Biochemist: The target is a ketosteroid isomerase-like protein from Kitasatospora kifunensis: MVNLSADELADLHAEDAVYEFPLLTPGRPERYRNQAEIRQGFGAAWAAAPVRVEEIRSVVVHETTDPEVIVAEQQAFATITGTSRSFTLPFLLVMRVRDGRIVHVRDYADALRGAFELGRLAVVVDSLTASR

The starting binder is a nanobody, numbered sequentially along its chain: EVQLQASGGGLVQAGGSLRLSCAASGSIVAAPSMAWYRQSPGKERELVAKSTNSRTEYADSVKGRFTISNDAAKNTVDLQMNSLKPEDTAVYYCNAKVLVIRKKRLVLADVWGQGTQVTVSS

The predicted pose of the binder on its target:
């Protein structure tokens, strides 16, 4: 799934779909409450990110005993803007699908690796420890 | 495997109407867009109408005359063509972008149906 725009990503989802980030994910809200928020939120985040996502790799999909629920293990392959340096970022999606649309997602991303690869680890640590 | 089956073409007099239908079969995780294209002899295939979850889009030449509609539960997309003109004569193709599971992986596939001939006589 390479070259998805925020519009194309949002169009996978139902109008009232909920998209959650259950793990601490700096710079993201806890959730987007509907398709419009998914579109706007990913659009803003991707425009601000200092990376170009070259490819989203599907590693494996697990079907569950609930026929509406699947679990997708994914990797983002990204290049840091203005450099030749690239990295992979694993993430896991727990998705509920209904009537040809995604209605709910929990997005478990490796935010620590993301911060490390972007040289933002100290900034994140300082932010979190200052609030203690 | 996802397949698109188009139907409803034929011969019609100018000013008449036709309804094209396209049905998708197979296991689909999500279908973010479905569209109709057409191709006249000697010309490139052109978009006629596109339906996404958030919007519809029409070629200028068909606005007000054609209406695209979909039924996500049935995985169908229809094109109602009214006030047909000889210029609408073409082979019409349905198209869908679909998210599917293939070999335990998520794949976004671009799928095309076989064409259906629409001929509008003057």
């Amino acid at each position: 799934m390479v070259n998805l725009s925020a519009d194309e990503l949002a169009d996978l989802h139902a109008e009232d779909a909920v998209y959650e980030f259950p793990l601490l994910t700096p710079g993201r809200p806890e959730r987007y409450r509907n398709q419009a928020e998914i579109r706007q939120g990913f659009g803003a985040a991707w425009a601000a990110a200092p990376v170009r996502v070259e490819e989203i790799r599907s590693v494996v999909v697990h079907e569950t005993t609930d026929p509406e629920v699947i679990v997708a293990e994914q990797q983002a392959f990204a290049t840091i803007t203005g450099t030749s340096r690239s990295f992979t970022l694993p993430f896991l999606l727990v998705m509920r699908v209904r009537d040809g649309r995604i209605v709910h997602v929990r997005d478990y991303a490796d935010a620590l690796r993301g911060a490390f690869e972007l040289g933002r680890l100290a900034v994140v640590v300082d932010s979190l420890t200052a609030s203690r | 495997e996802v397949q698109l089956q188009a139907s409803g073409g034929g011969l019609v007099q100018a000013g008449g109407s036709l309804r094209l239908s396209c049905a998708a079969s197979g296991s689909i995780v999500a279908a973010p867009s479905m569209a109709w294209y057409r191709q006249s002899p000697g010309k490139e295939r052109e978009l006629v109408a596109k339906s996404t979850n958030s919007r519809t889009e029409y070629a200028d030449s068909v606005k007000g005359r054609f209406t695209i509609s979909n039924d996500a539960a049935k995985n169908t997309v229809d094109l109602q063509m009214n006030s047909l003109k000889p210029e609408d004569t073409a082979v019409y193709y349905c198209n869908a972008k679909v998210l599917v599971i293939r070999k335990k992986r998520l794949v976004l596939a671009d799928v095309w149906g076989q064409g259906t001939q629409v001929t509008v006589s003057s």

Where does it sit?

Structural biologist: CDR1 lies against target L12, V97 and R101, and CDR2 meets the helical target residues D11 and R39. CDR3 reaches the target's N-terminus and the strands carrying V61 and I70. All structures and outcomes here are computed, not measured.

Biochemist: Take L to S at position 106 in CDR3. The leucine rests against target V61, its backbone hydrogen-bonding to target S58. I claim the variant and the start are predicted to bind about equally. True or false?

Structural biologist: False; predicted binding is far worse, with no reliable placement. Serine probably cannot cover that hydrophobic strand surface. The start remains the incumbent, our best design so far.

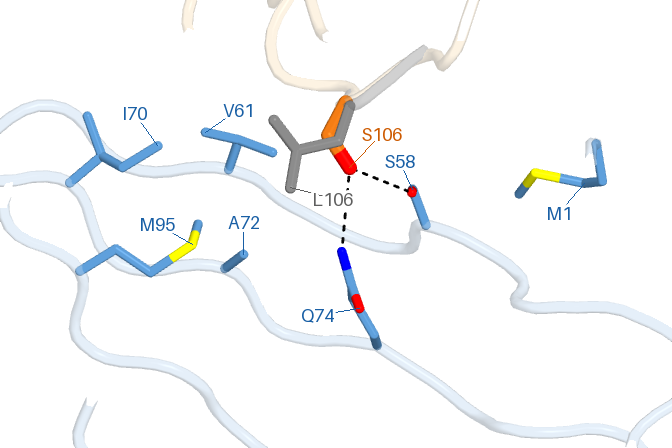
L to S at position 106 near target S58 and V61, with the old side chain gray, the new one orange and target residues blue. The close-ups each come from a single predicted structure, whose polar contacts are dashed; the text goes by what most predictions agree on, which may be fewer bonds.

Biochemist: Would E to D at position 57, a CDR2 residue without steady target contact, be expected to raise or lower binding?

Structural biologist: Neither, most likely. Aspartate keeps the charge and also stays clear of the target. The incumbent stands.

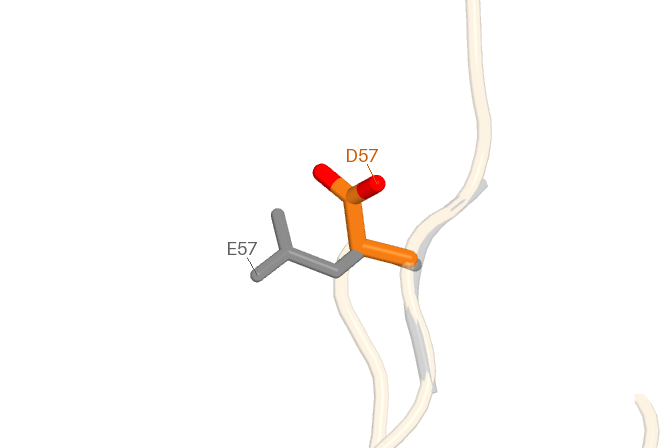
E to D at position 57, with no target residue close enough to draw.

Biochemist: Binder L99 in CDR3 touches target M1 and L12. Is predicted binding preserved, improved or reduced by L to A at position 99?

Structural biologist: Greatly reduced, the prediction says. Alanine only grazes target L12, and binder L106 loses target V61, suggesting that leucine's reach helps seat the whole loop.

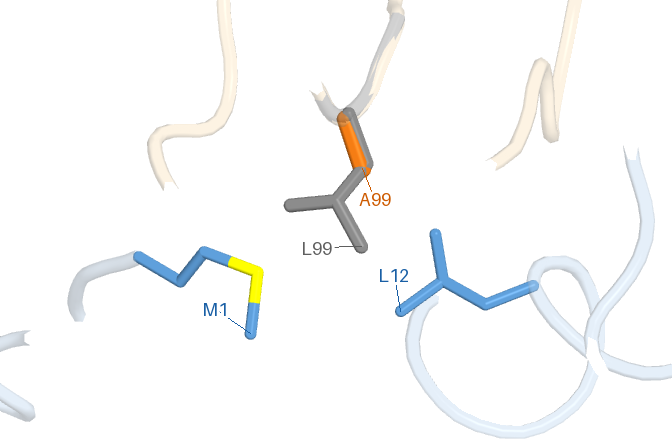
L to A at position 99, beside target M1 and L12.

Biochemist: What follows from I to R at position 101, where CDR3 nestles against target V61 and I70?

Structural biologist: Modelled binding becomes much weaker, and the pose is uncertain. A long, charged side chain probably suits that nonpolar pair poorly.

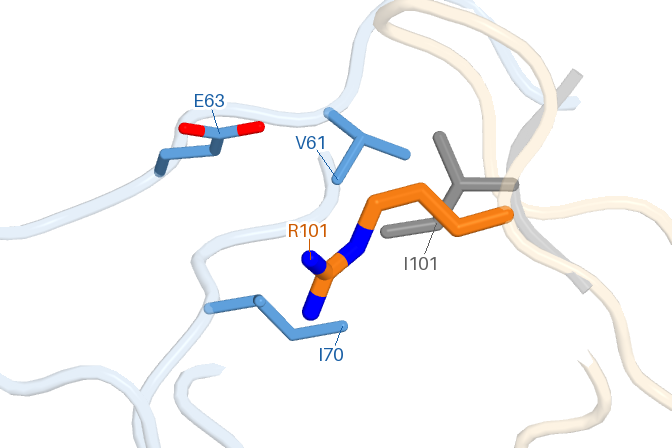
I to R at position 101, near target V61, E63 and I70.

Biochemist: Then I to Y at position 101, against the same pair. True or false: it is predicted to bind about as well as the incumbent?

Structural biologist: False; it is predicted to be far worse, again without a dependable pose. Both replacements are larger and more polar, so the spot seems to favor a compact aliphatic residue.

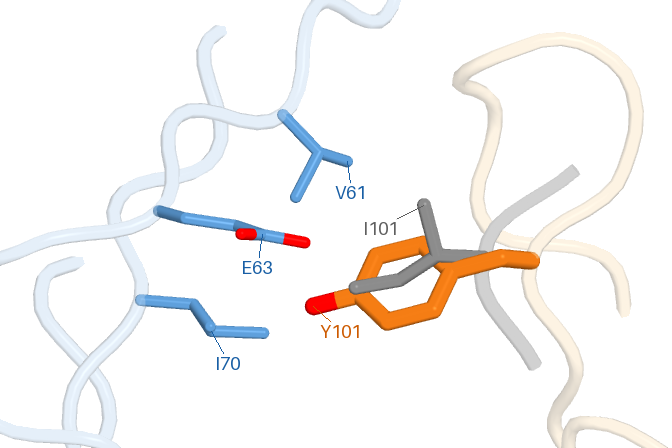
I to Y at position 101, near target V61, E63 and I70.

Biochemist: This step combines S to V at position 54, L to E at position 106 and L to P at position 108. The serine hydrogen-bonds to target D11 and R39, binder L106 contacts target S58 and V61, and binder L108 brushes target M1 and L4. Does modelled binding rise or fall?

Structural biologist: It is expected to fall sharply, and no convincing complex emerges. Lost hydrogen bonds, charge on a hydrophobic surface or a proline-constrained loop could each contribute.

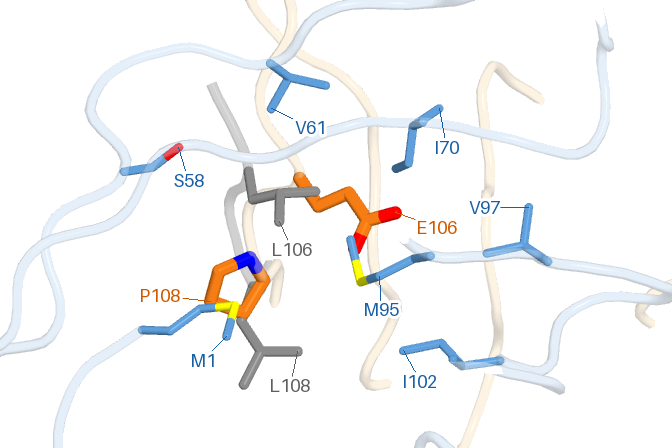
L to E at position 106 and L to P at position 108, laid onto the incumbent's pose near target M1, V61 and I70.

Biochemist: Consider T to A at position 52, L to I at position 99 and L to Y at position 108. The old residues touch target D11, target M1 and L12, and, lightly, target M1 and L4. Preserved, improved or reduced?

Structural biologist: Much reduced, as modelled. Tyrosine settles against target V2 and L4, and binder S54 gains a hydrogen bond to target E15. But alanine scarcely reaches target D11 and isoleucine misses target M1, losses that may outweigh the gains.

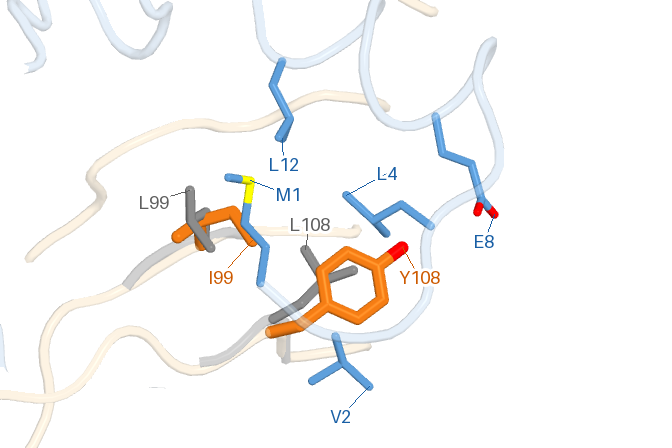
L to Y at position 108 and L to I at position 99, near target M1, V2, L4 and L12.

Biochemist: What comes of P to V at position 32, N to S at position 53 and K to D at position 103? The proline in CDR1 touches target D11 and L12. The asparagine touches target D11 and R101 and hydrogen-bonds to the target H13 backbone. The lysine has no steady contact.

Structural biologist: Predicted binding becomes stronger, making this the incumbent. Valine meets target E8 and L12, serine hydrogen-bonds to target Q35 and the D11 backbone, and aspartate stays free. Binder L108 gains packing with target L4, while binder A31 loses its backbone bond to target G100. The fit along the helix may be better, but no single mutation can take the credit.

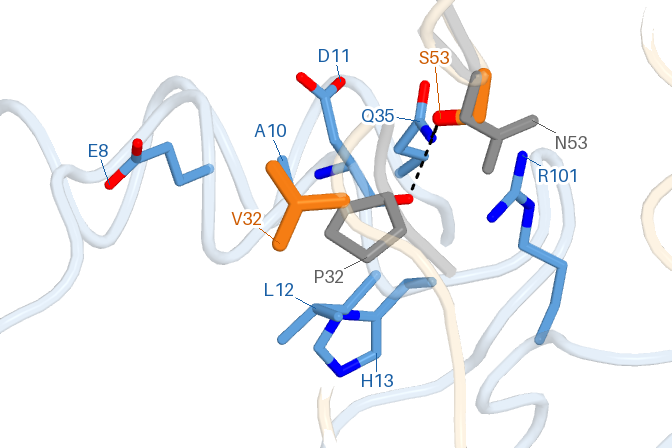
N to S at position 53 and P to V at position 32, near target E8, D11, L12 and Q35.

Biochemist: Binder A30 in CDR1 now touches target L12 and R101. I claim A to L at position 30 leaves predicted binding about equal.

Structural biologist: False; computed binding is far worse, with no settled pose. There is probably too little room for leucine.

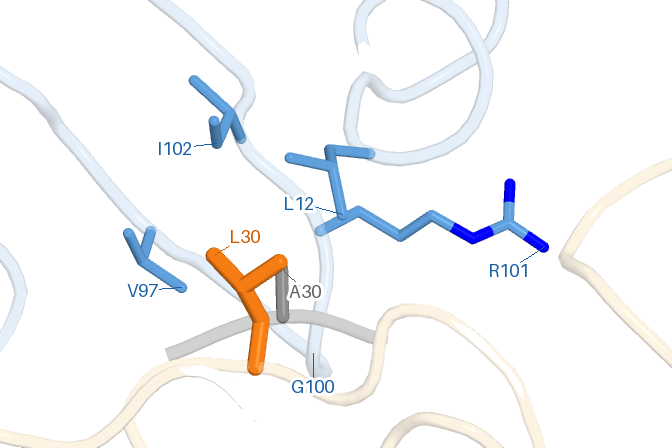
A to L at position 30, near target L12, G100 and R101.

Biochemist: Take V to I at position 29, S to A at position 53 and L to W at position 106. The valine contacts target I70 and V97, the serine target D11 and Q35, and the leucine target S58 and V61. Is expected binding higher or lower?

Structural biologist: Most likely far lower. Tryptophan reaches target I56, V59 and A72 and hydrogen-bonds to target Q74. Isoleucine makes only glancing contacts, and alanine turns to target R101. Despite some gains in CDR1, binder T52 and S54 lose their hold on the target's helices. The large ring may shift the whole binder, though it is not tested alone.

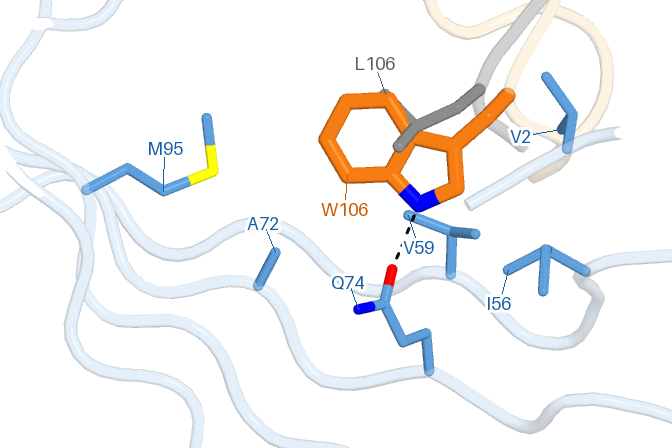
L to W at position 106 near target I56, V59 and Q74, with the old binder laid onto the new pose.

Biochemist: With A to S at position 30, again beside target L12 and R101, is computed binding preserved, improved or reduced?

Structural biologist: Improved, by prediction, and this becomes the incumbent. Serine still touches target L12 and adds hydrogen bonds to the backbones of target L12 and G100, although binder V29 loses target I70. A hydroxyl apparently satisfies backbone groups in a space too tight for leucine.

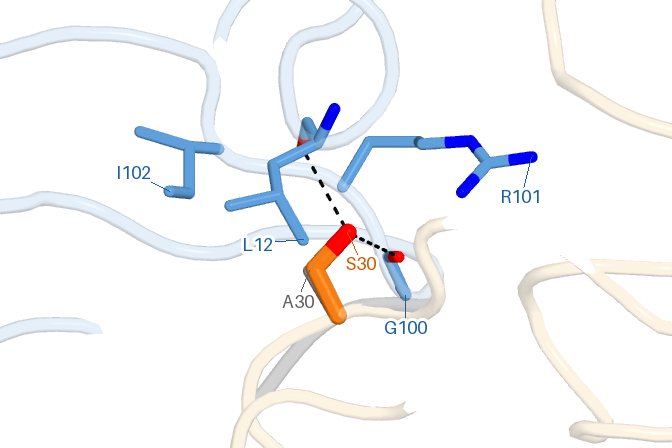
A to S at position 30, near target L12 and G100.

Biochemist: What results from A to V at position 31, V to I at position 32 and K to D at position 104? Binder A31 and K104 hydrogen-bond through their backbones to target R101 and V61 respectively, and the valine touches target E8 and L12.

Structural biologist: Modelled binding becomes weaker. Those contacts survive, but binder S53 and framework A73 lose hydrogen bonds to the backbones of target D11 and D99 respectively. Extra bulk in CDR1 may nudge its neighbors away.

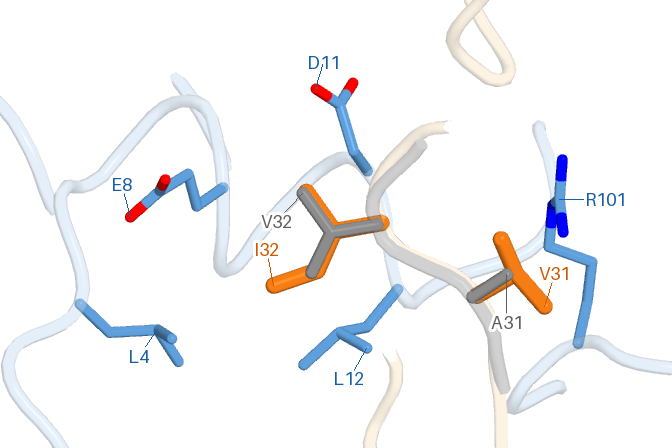
V to I at position 32 and A to V at position 31, near target E8, L12 and R101.

Biochemist: In CDR3, take V to L at position 98, R to E at position 102 and L to I at position 108. Only the leucine has steady contacts, with target V2 and L4. About equal predicted binding, true or false?

Structural biologist: False; the variant is predicted to bind better and becomes the incumbent. Isoleucine keeps only target L4, and the other two still make no steady contact. The contacts do not explain the gain.

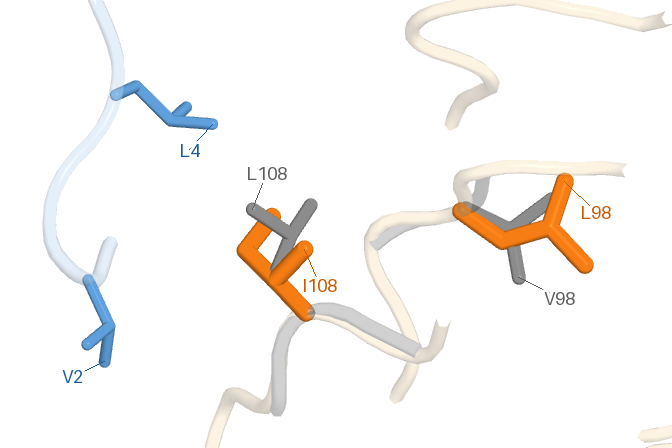
L to I at position 108 and V to L at position 98, with target V2 and L4.

Biochemist: Would S to A at position 53 alone be expected to raise or lower binding? The serine hydrogen-bonds to target D11 and Q35.

Structural biologist: Neither, according to the prediction, so the incumbent keeps its serine. Alanine still rests against target D11, suggesting that those hydrogen bonds are dispensable here.

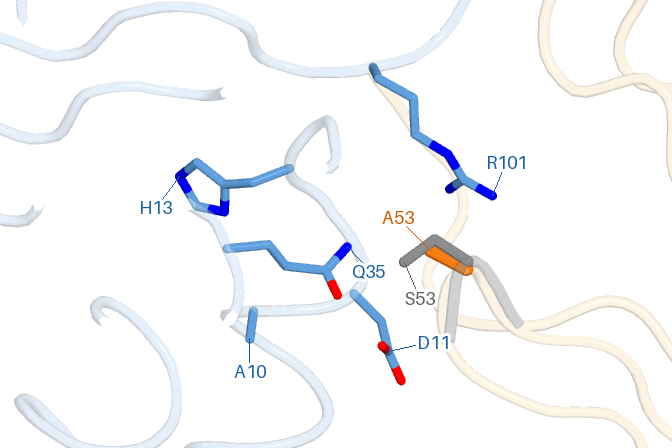
S to A at position 53, near target D11 and Q35.

Biochemist: Consider V to A at position 29, S to Y at position 54 and I to V at position 108. The old residues contact target V97, target D11 and R39, and target L4, respectively. Preserved, improved or reduced?

Structural biologist: Predicted binding is severely reduced, and the placement is unreliable. Trimming two hydrophobic side chains may loosen the fit, or tyrosine may crowd the helices.

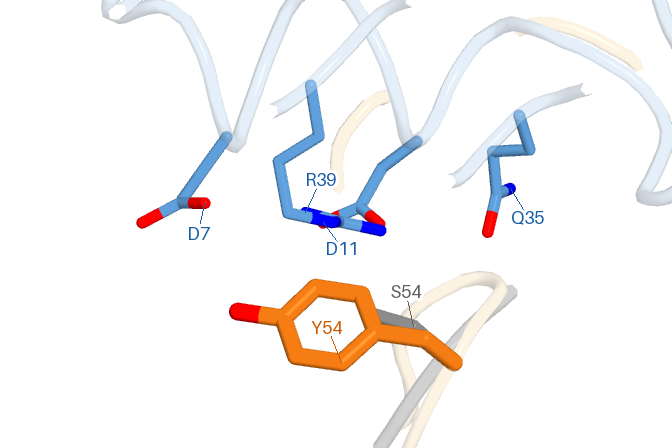
S to Y at position 54, laid onto the incumbent's pose near target D11 and R39.

Biochemist: What is the effect of V to L at position 29, S to R at position 30 and R to I at position 105? The valine touches target V97, the serine bonds to the target L12 and G100 backbones, and the arginine lies against target S58.

Structural biologist: Binding is expected to become far weaker, with no trustworthy pose. Arginine crowding position 30 would fit the leucine result there, but the other mutations may contribute.

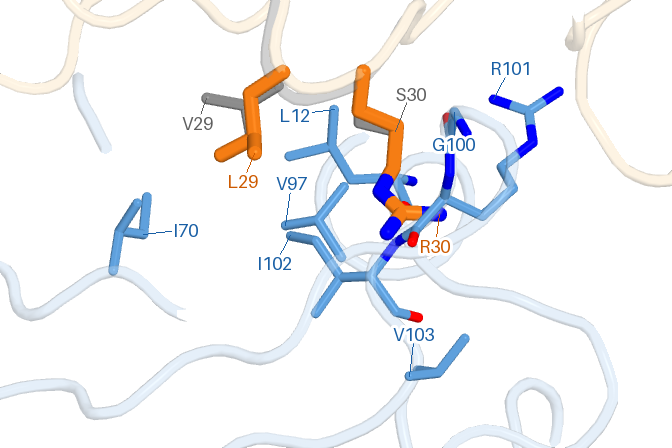
S to R at position 30 and V to L at position 29, laid onto the incumbent's pose near target L12, V97 and G100.

Biochemist: Take V to I at position 29, T to N at position 52 and S to L at position 54, which contact target V97, target D11, and target D11 and R39, respectively. I claim modelled binding stays about equal.

Structural biologist: True, as computed, and the incumbent stays. Isoleucine and asparagine keep the old partners. Leucine gives up the hydrogen bonds but leans against target R39, perhaps compensating, while binder S53 loses its bond to the target D11 backbone.

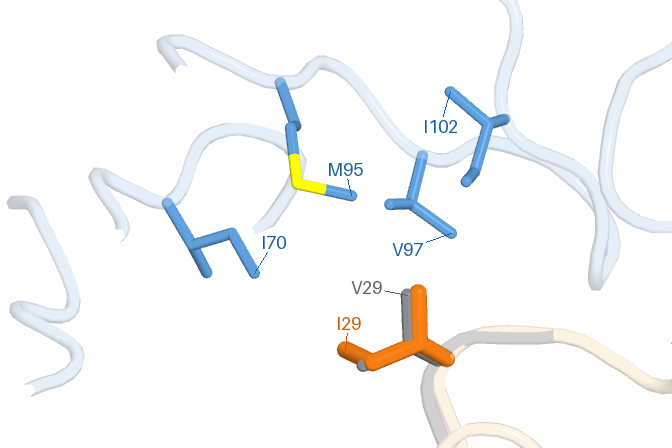
V to I at position 29, near target I70, M95 and V97.

Biochemist: Would A to Y at position 31, V to H at position 32 and S to A at position 53 be expected to raise or lower binding? The alanine's backbone bonds to target R101, the valine touches target E8 and L12, and the serine bonds to target D11 and Q35.

Structural biologist: They are predicted to lower it greatly. Tyrosine adds a backbone bond to target G100, but histidine misses target L12 and the new alanine merely touches target D11. Binder T52, S54 and A72 lose target D11, R39 and R101 respectively. Since alanine at 53 is tolerated alone, the CDR1 rings are the likelier cause.

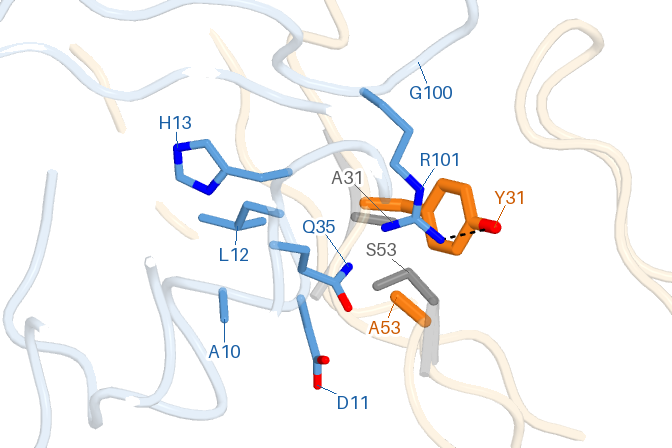
S to A at position 53 and A to Y at position 31, near target D11, G100 and R101.

Biochemist: Which design comes out best?

Structural biologist: The incumbent carrying S30, V32, S53, L98, E102, D103 and I108, with a confidently modelled interface and far better predicted binding than the start: EVQLQASGGGLVQAGGSLRLSCAASGSIVSAVSMAWYRQSPGKERELVAKSTSSRTEYADSVKGRFTISNDAAKNTVDLQMNSLKPEDTAVYYCNAKLLVIEDKRLVIADVWGQGTQVTVSS

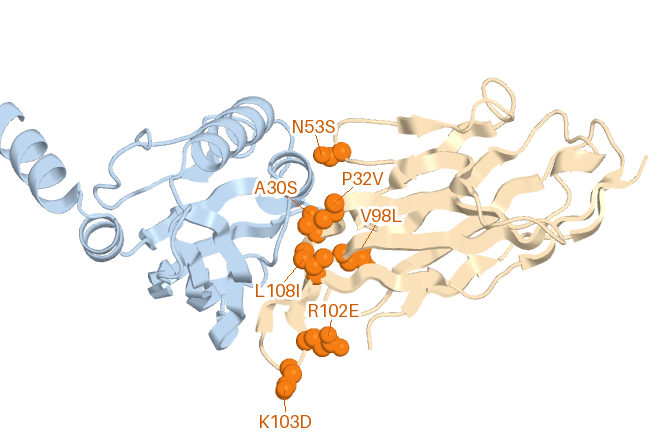
The whole final complex, target pale blue and binder pale orange, with side chains that differ from the start as orange spheres.

Biochemist: So what does this target want?

Structural biologist: The predictions favor aliphatic CDR3 residues: binder L99 against target M1 and L12, binder I101 against target V61 and I70, and binder L106 against target V61. Backbone hydrogen bonds along that strand and a salt bridge from binder K97 to target E8 accompany them.

In CDR1 they favor serine at 30, bonding to the target's backbone, and, less certainly, compact residues at 31 and 32. CDR2 does well staying close to target D11 and R39, though its individual hydrogen bonds seem replaceable. The predictions argue against bulk at binder position 30, shrinking 99, large polar residues at 101 and a small polar one at 106.